A lone phenylalanine stood out at the binding site on TPRKB, a molluscan subunit of the EKC/KEOPS complex. It lay on a largely nonpolar helical surface, bordered by charged residues and by a strand and loop near the start of the chain. The binder was a 65-residue helical minibinder. All structures and binding effects described here were model predictions, and experiments might show something different.

Target sequence: MAAKTINNEIYPDSTITLALFRDVDNTKEIRQCVMDGQFEAAILKSSMIVDPFQVVIAANKAVHQSRVTKTMTKNVHTEILYNLSPTKNISDSFRKFGAGDNDTSVFIAIIDDADHKTFNIVKKTVNGKLVDVNEVSELTDLVAVKKIYKLTDEEMKRSPLDSIVTRIAAKDIMTV

Starting binder: MKKTLLQIIREVVAEGAKNGLSYEEQKELFLREVRRNMGPEVVREADDAFPYLYEAEKQRLKRKQ

Computed backbone of the complex, before any changes:
Amino acid sequence: MAAKTINNEIYPDSTITLALFRDVDNTKEIRQCVMDGQFEAAILKSSMIVDPFQVVIAANKAVHQSRVTKTMTKNVHTEILYNLSPTKNISDSFRKFGAGDNDTSVFIAIIDDADHKTFNIVKKTVNGKLVDVNEVSELTDLVAVKKIYKLTDEEMKRSPLDSIVTRIAAKDIMTV
Amino acid sequence: MKKTLLQIIREVVAEGAKNGLSYEEQKELFLREVRRNMGPEVVREADDAFPYLYEAEKQRLKRKQ
Repeated sequence: MAAKTINNEIYPDSTITLALFRDVDNTKEIRQCVMDGQFEAAILKSSMIVDPFQVVIAANKAVHQSRVTKTMTKNVHTEILYNLSPTKNISDSFRKFGAGDNDTSVFIAIIDDADHKTFNIVKKTVNGKLVDVNEVSELTDLVAVKKIYKLTDEEMKRSPLDSIVTRIAAKDIMTV
Repeated sequence: MKKTLLQIIREVVAEGAKNGLSYEEQKELFLREVRRNMGPEVVREADDAFPYLYEAEKQRLKRKQ
């Protein structure tokens, strides 16, 4: 059993559902389903994720921003993509952190899906294998992560995750 | 060696659990440590970030149990 639902204690009516799929052969179709509004989810580029905690931070930030009317994008799911990015360029953020048409894995984040209605649609739509979200570390492209987040050699040695969290939380000051 | 934002939030939440600190007490401790480790210019953004950093760390600890 691989999908994980996380409750938000500050916003108790809110949840985050995370799922990772490998061996995916229809990422283009999945992206089209979201663009057409068939379901609402963030379809993330797994190679840019070092740890599920990275996604939890970005998602919690999106939920908080949506509650205080400080979002930069149209909805909470696109806000996750923007929040993962170290830059303030919305289109670039979607390109670099959203799953590409030819990606063979996708990391899914769904806000407020405690009844798994959206997750069940996603599971039915994705032609691939649902796996434990912690397997994402096997999919990470550390060269791309270092380049996109502009991490130093020392940051890579110490902890990419620590430095990424700083980039996400302090984006306005840490913009490179 | 100066602490990262992630190290600070993790230590603050652990201290809060150990000593029964309120949310607000943990936020004050967090901002003090951010000022000390990262400088005063980061404190405003850290203040805005505390709710979702705190929540993520609380959620992480529940999953490890």

Each candidate was made from the best design so far, called the parent, and compared with it. Replacements were discarded unless the candidate became the new parent. Below, replaced residues belong to the binder, and the residues they touched belong to the target.

The first candidate changed Met38 to Tyr in the second helix, where the methionine had grazed Thr166. The predicted effect was negative. The tyrosine reached Met174, but the binder's Thr4 lost its hydrogen bond to Asp162, suggesting that the ring disturbed the fit elsewhere.

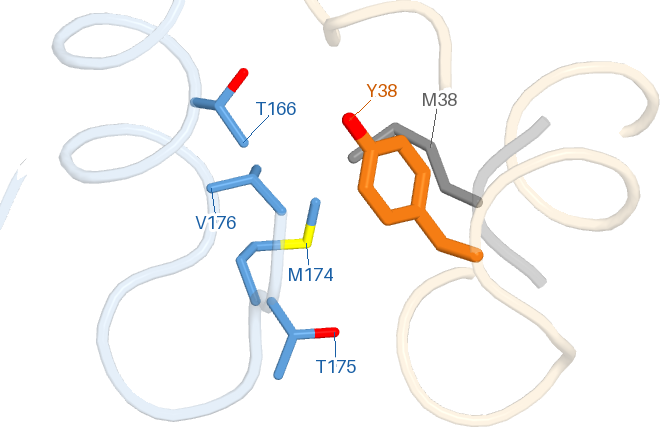
Met38 to Tyr near target Thr166 and Met174, with the old side chain gray, the new one orange and target residues blue. Only one of the repeated predictions is pictured each time, with dashes for its possible hydrogen bonds; the text counts only contacts that most of the models share.

Asp48 to Arg and Lys58 to Arg came together in the third helix, at positions that had only brushed His64 and Glu9, respectively. This candidate was more likely to bind, by the model, and became the parent. Arg48 found no steady partner, while Arg58 formed a salt bridge with Glu9. That charge pairing was the likelier cause, though it was not tested alone.

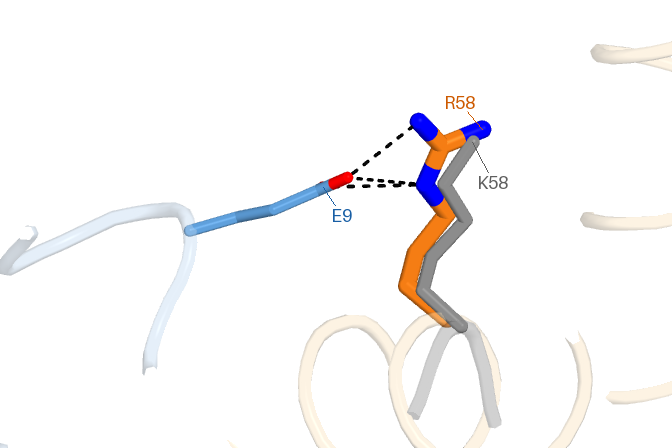
Lys58 to Arg beside target Glu9.

Next came Glu55 to Ser and Gln59 to Ala. The glutamate had touched Asn8, Glu9 and Asn60 and hydrogen-bonded to the backbone of Glu9 and Ile10. The glutamine had touched Ile6 and bonded to Asn60 and the Asn7 backbone. The predicted effect was positive, and both were carried forward. Ser55 bonded to Asn60, Ala59 made little contact, and Ser55 and the binder's Tyr23 and Tyr54 met Ile10. Smaller side chains probably let the loop settle closer, while removing a negative charge beside Glu9.

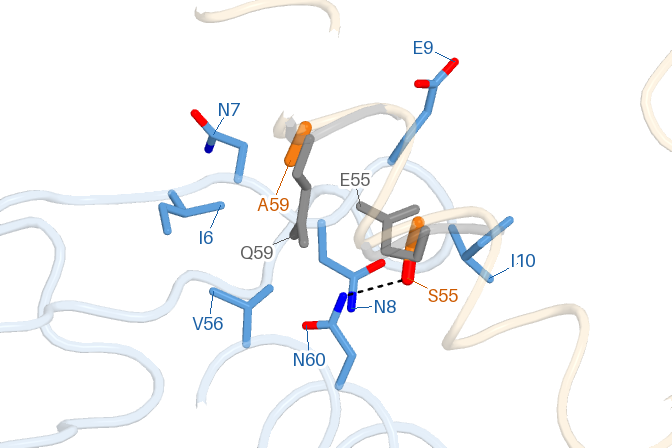
Glu55 to Ser and Gln59 to Ala among target Ile6, Asn7, Glu9, Ile10 and Asn60.

Glu45 to Met was paired with Ala56 to Met. Glu45 had rested on Ala170 and Ile173, close to the like-charged Asp172, and Ala56 on Phe53 and Ile57. The model made this candidate far less likely to bind. Met45 kept Ile173, and Met56 traded Phe53 for Val165. The binder's Leu6 also left Phe53, and its Thr4 lost the Asp162 bond, perhaps because a long side chain crowded a space suited to alanine.

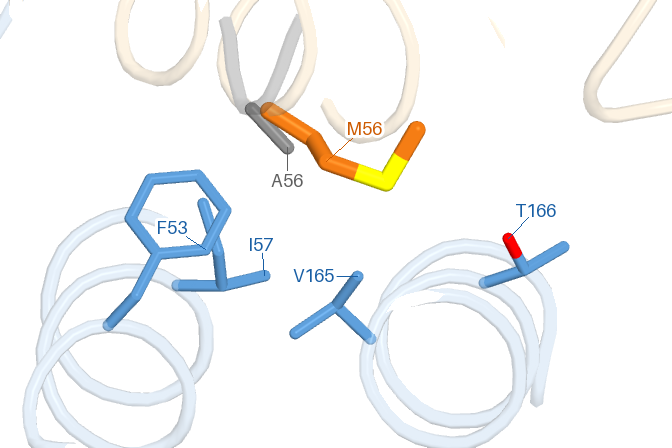
Ala56 to Met near target Phe53, Ile57 and Val165, with the old binder laid onto the new pose.

Another candidate combined Thr4 to Met with Tyr52 to Phe. Thr4, just before the first helix, had hydrogen-bonded to Asp162, while Tyr52 had lain against Ile57, Asn60, Lys61 and His64. The predicted effect was strongly negative. The binder shifted, leaving Met4 without steady contact and Phe52 against Lys61, His64 and Ala169. Methionine could not supply threonine's hydroxyl, which may have unmoored that end.

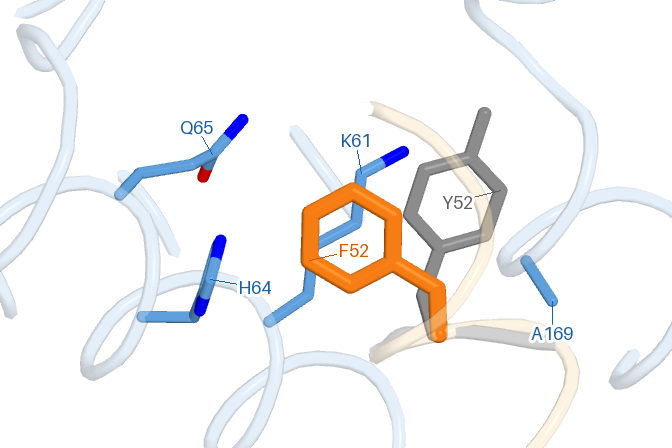
Tyr52 to Phe near target Lys61, His64 and Ala169, with the old binder laid onto the new pose.

Leu5 to Phe and Glu45 to Ile altered a first-helix residue that had skimmed Thr166 and Ala169, and the glutamate beside Ala170 and Ile173. The predicted effect was neutral. Phe5 sat more firmly on the same partners and Ile45 added Ala169, but the binder's Leu6 and Leu53 lost Val165 and Ile57, respectively. Gains and losses may have cancelled.

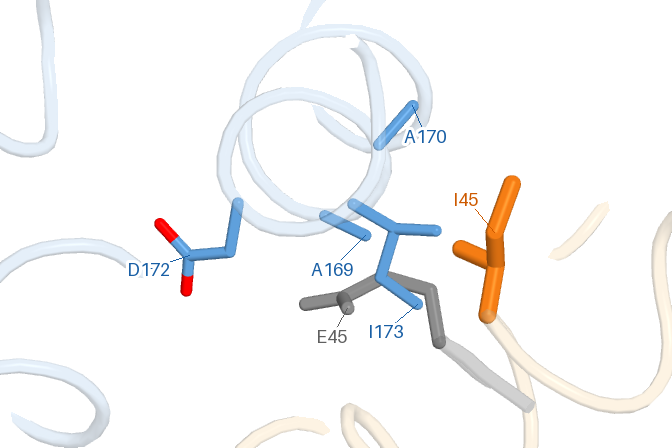
Glu45 to Ile beside target Ala169, Ala170, Asp172 and Ile173.

Tyr52 to Phe returned with Tyr54 to Leu. The first tyrosine had spanned Ile57, Asn60, Lys61 and His64, and the second had leaned on Ile10. By the model, the candidate was less likely to bind. Phe52 kept those partners and added Ala169, but Leu54 scarcely reached Ile10, and the binder's Arg58 lost its salt bridge. A looser hold on the target's loop was a plausible cause.

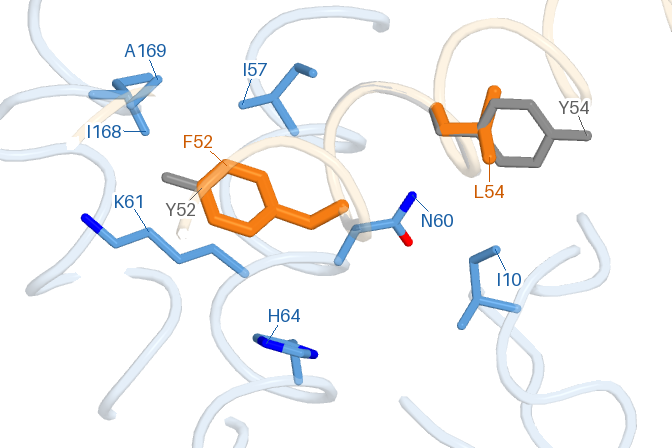
Tyr52 to Phe and Tyr54 to Leu with target Ile10, Ile57, Asn60, Lys61 and His64.

Glu45 to Met was then tried with Tyr52 to Leu, removing the acid near Asp172 and the ring stretching from Ile57 to His64. The pair had a negative predicted effect. Met45 covered Ala169, Ala170 and Ile173, whereas Leu52 kept only Asn60 and Lys61. Leucine seemed too small to cover the ring's patch.

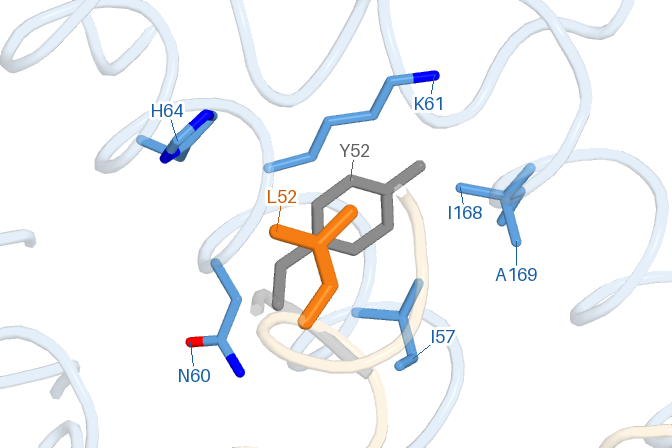
Tyr52 to Leu near target Ile57, Asn60, Lys61 and His64.

Thr4 to Ile, made alone, replaced the hydrogen-bond partner of Asp162. Binding became much less likely, by the model. Ile4 held no steady contact and the binder moved, its Lys2 losing a backbone bond to Arg158 and its Leu6 leaving Phe53 and Leu161. Since isoleucine is branched like threonine, the missing hydroxyl was the probable reason, consistent with the methionine candidate.

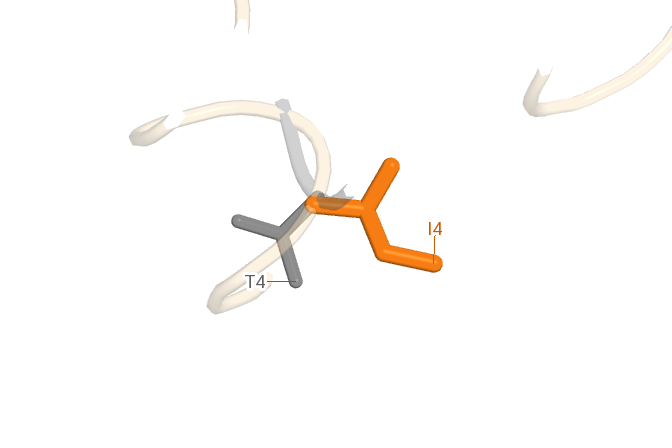
Thr4 to Ile with the old binder laid onto the new pose and no target residue close enough to draw.

Lys3 to Arg and Glu57 to Ala involved residues in faint contact with Arg158 and Phe53, respectively. Their predicted effect was strongly negative. Both new side chains remained just as peripheral, so the contacts did not explain the result.

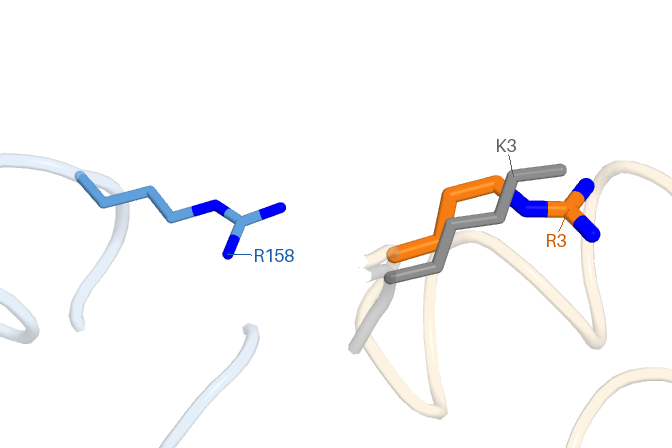
Lys3 to Arg near target Arg158.

Ala46 to Met changed a third-helix position that had no steady target contact. The predicted effect was positive, and this became the parent. Met46 lay against Ala169 and Ala170, and the binder's Pro51 gained Ile10, though a few contacts elsewhere were lost. The flexible, nonpolar chain probably filled room left by the two small alanines.

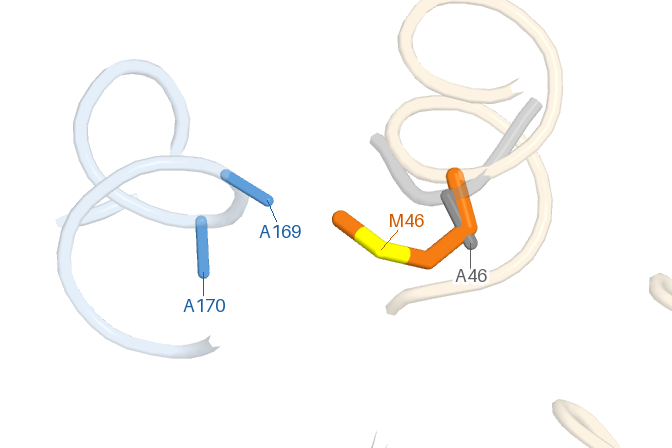
Ala46 to Met against target Ala169 and Ala170.

Arg10 to Met came with Glu57 to Tyr. Both old residues had grazed Phe53, and the first-helix arginine also Leu161. The candidate was far less likely to bind, by the model. Tyr57 settled on Phe53, while Met10 made no steady contact. These small differences left the size of the loss unexplained.

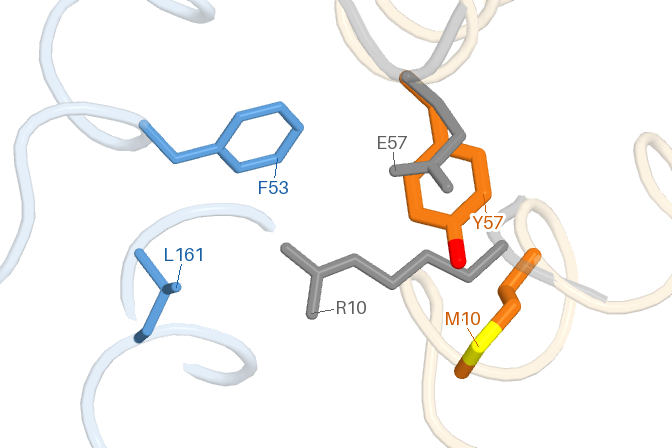
Glu57 to Tyr and Arg10 to Met near target Phe53 and Leu161.

Tyr23 to Phe and Arg58 to His changed a second-helix contact with Ile10 and the salt bridge to Glu9. The likelihood of binding stayed about level, by the model. Phe23 kept Ile10, and His58 touched Glu9 without a salt bridge. That bridge appeared dispensable here, perhaps offset by new packing such as the binder's Tyr54 on Glu9.

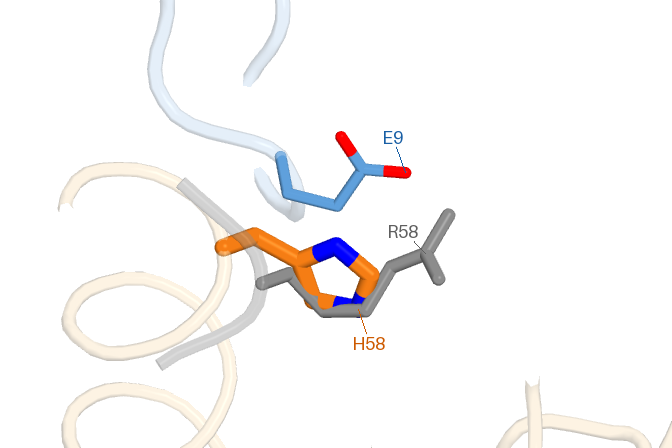
Arg58 to His beside target Glu9.

Arg63 to Val, near the binder's C-terminus, replaced a residue in marginal contact with Ile6. It had essentially no predicted effect. Valine merely brushed Lys4, suggesting that this position contributed little.

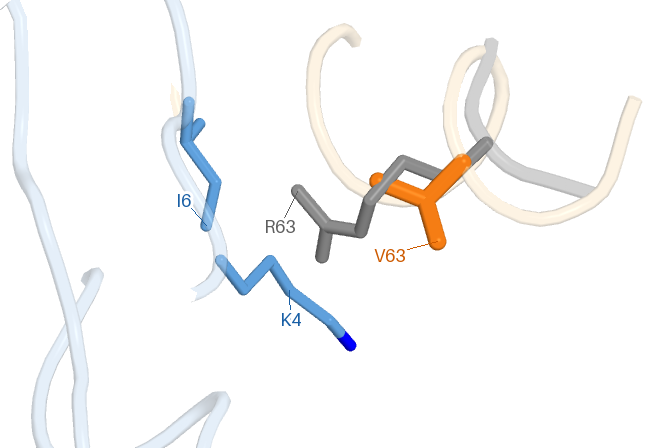
Arg63 to Val near target Lys4 and Ile6.

Pro51 to Asp was combined with Tyr52 to Phe. The proline had touched Ile10 and His64, and the tyrosine Asn60, Lys61 and His64. Here the predicted effect was negative. Neither new residue held His64, although Phe52 added Ile57 and Ala169. Losing the histidine, or putting a charge against nonpolar Ile10, may have been responsible.

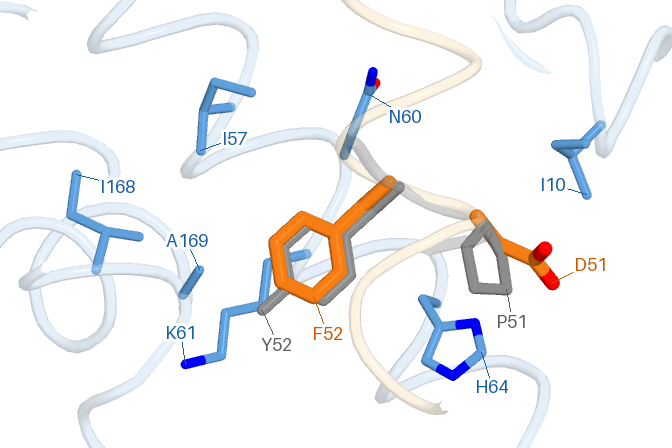
Tyr52 to Phe and Pro51 to Asp with target Ile10, Asn60, Lys61 and His64.

Arg10 to Lys and Glu57 to Arg revisited the two residues at the fringe of Phe53. The model judged binding much less likely. Lys10 had no steady partner and Arg57 hardly met Phe53, so the contacts again offered no explanation. The original pair might have stabilized the binder's own fold.

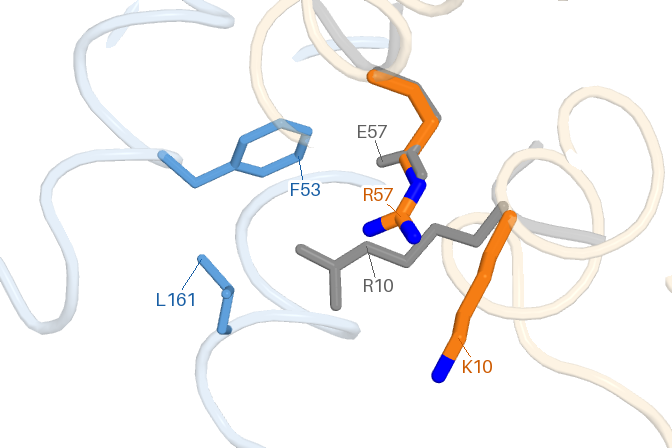
Arg10 to Lys and Glu57 to Arg near target Phe53 and Leu161.

Met46 to Ser and Tyr52 to Ser shortened the side chains covering Ala169 and Ala170, and Asn60, Lys61 and His64. A large negative effect was predicted. Ser46 lost contact, and Ser52 gave up His64 while bonding to the Lys61 backbone. That bond apparently could not make up for the lost packing.

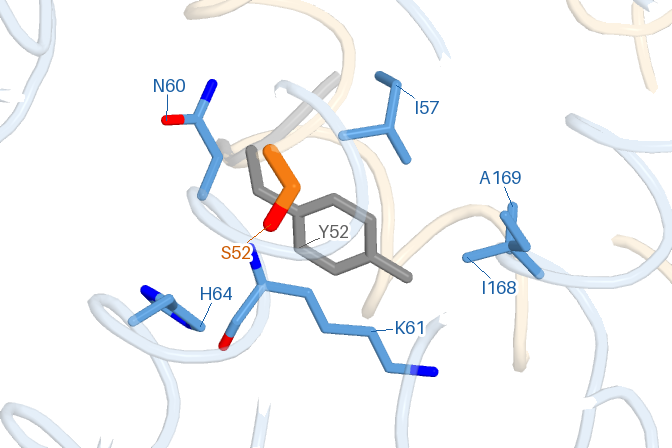
Tyr52 to Ser near target Asn60, Lys61 and His64.

Arg10 to Leu and Ala59 to Tyr replaced residues lightly touching Phe53 and Leu161, and Ile6 and Asn7, respectively. This candidate was far less likely to bind, by the model. Leu10 made no steady contact, Tyr59 pressed on Ile6, and the binder's Pro51 lost Ile10. Either the added bulk or the missing arginine could have been the cause.

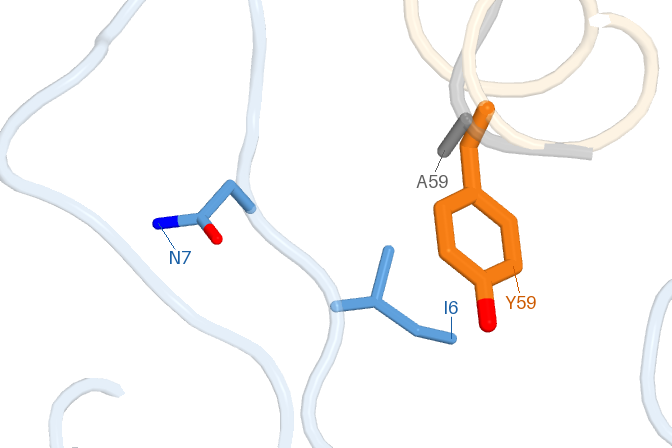
Ala59 to Tyr beside target Ile6 and Asn7.

The best design carried Ala46 to Met, Asp48 to Arg, Glu55 to Ser, Lys58 to Arg and Gln59 to Ala. By the model, it was far more likely to bind than the start, with a confidently predicted interface.

Final binder: MKKTLLQIIREVVAEGAKNGLSYEEQKELFLREVRRNMGPEVVREMDRAFPYLYSAERARLKRKQ

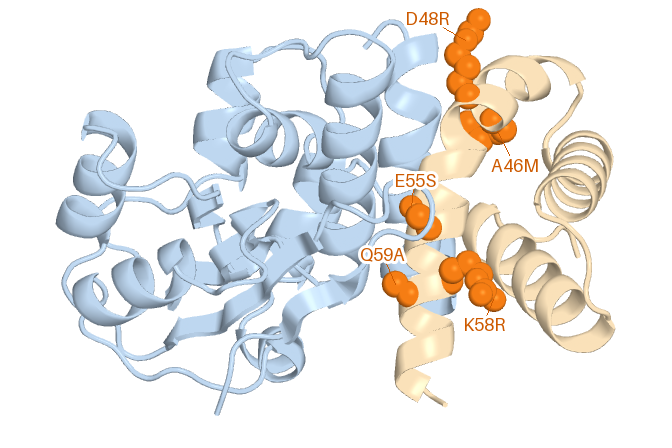
The final complex, with the target pale blue, the binder pale orange and side chains that differ from the start as orange spheres.

For this target, the predictions favored a binder with threonine at position 4 to hydrogen-bond to Asp162, and methionine at 46 to cover Ala169 and Ala170. Single replacements supported both. The binder's Leu6 and small Ala56 held the target's Phe53, and its Tyr52 covered Asn60, Lys61 and His64. Along the target's strand and loop, the predictions favored small residues at binder positions 55 and 59, aromatic rings against Ile10, and arginine or histidine rather than an acid facing Glu9.

They disfavored nonpolar residues at binder position 4, tyrosine at 38 and, more tentatively, bulk at 56 or 59. Every candidate that replaced the binder's Arg10, Tyr52 or Glu57 had a negative predicted effect, so keeping them looked prudent, although none was changed alone.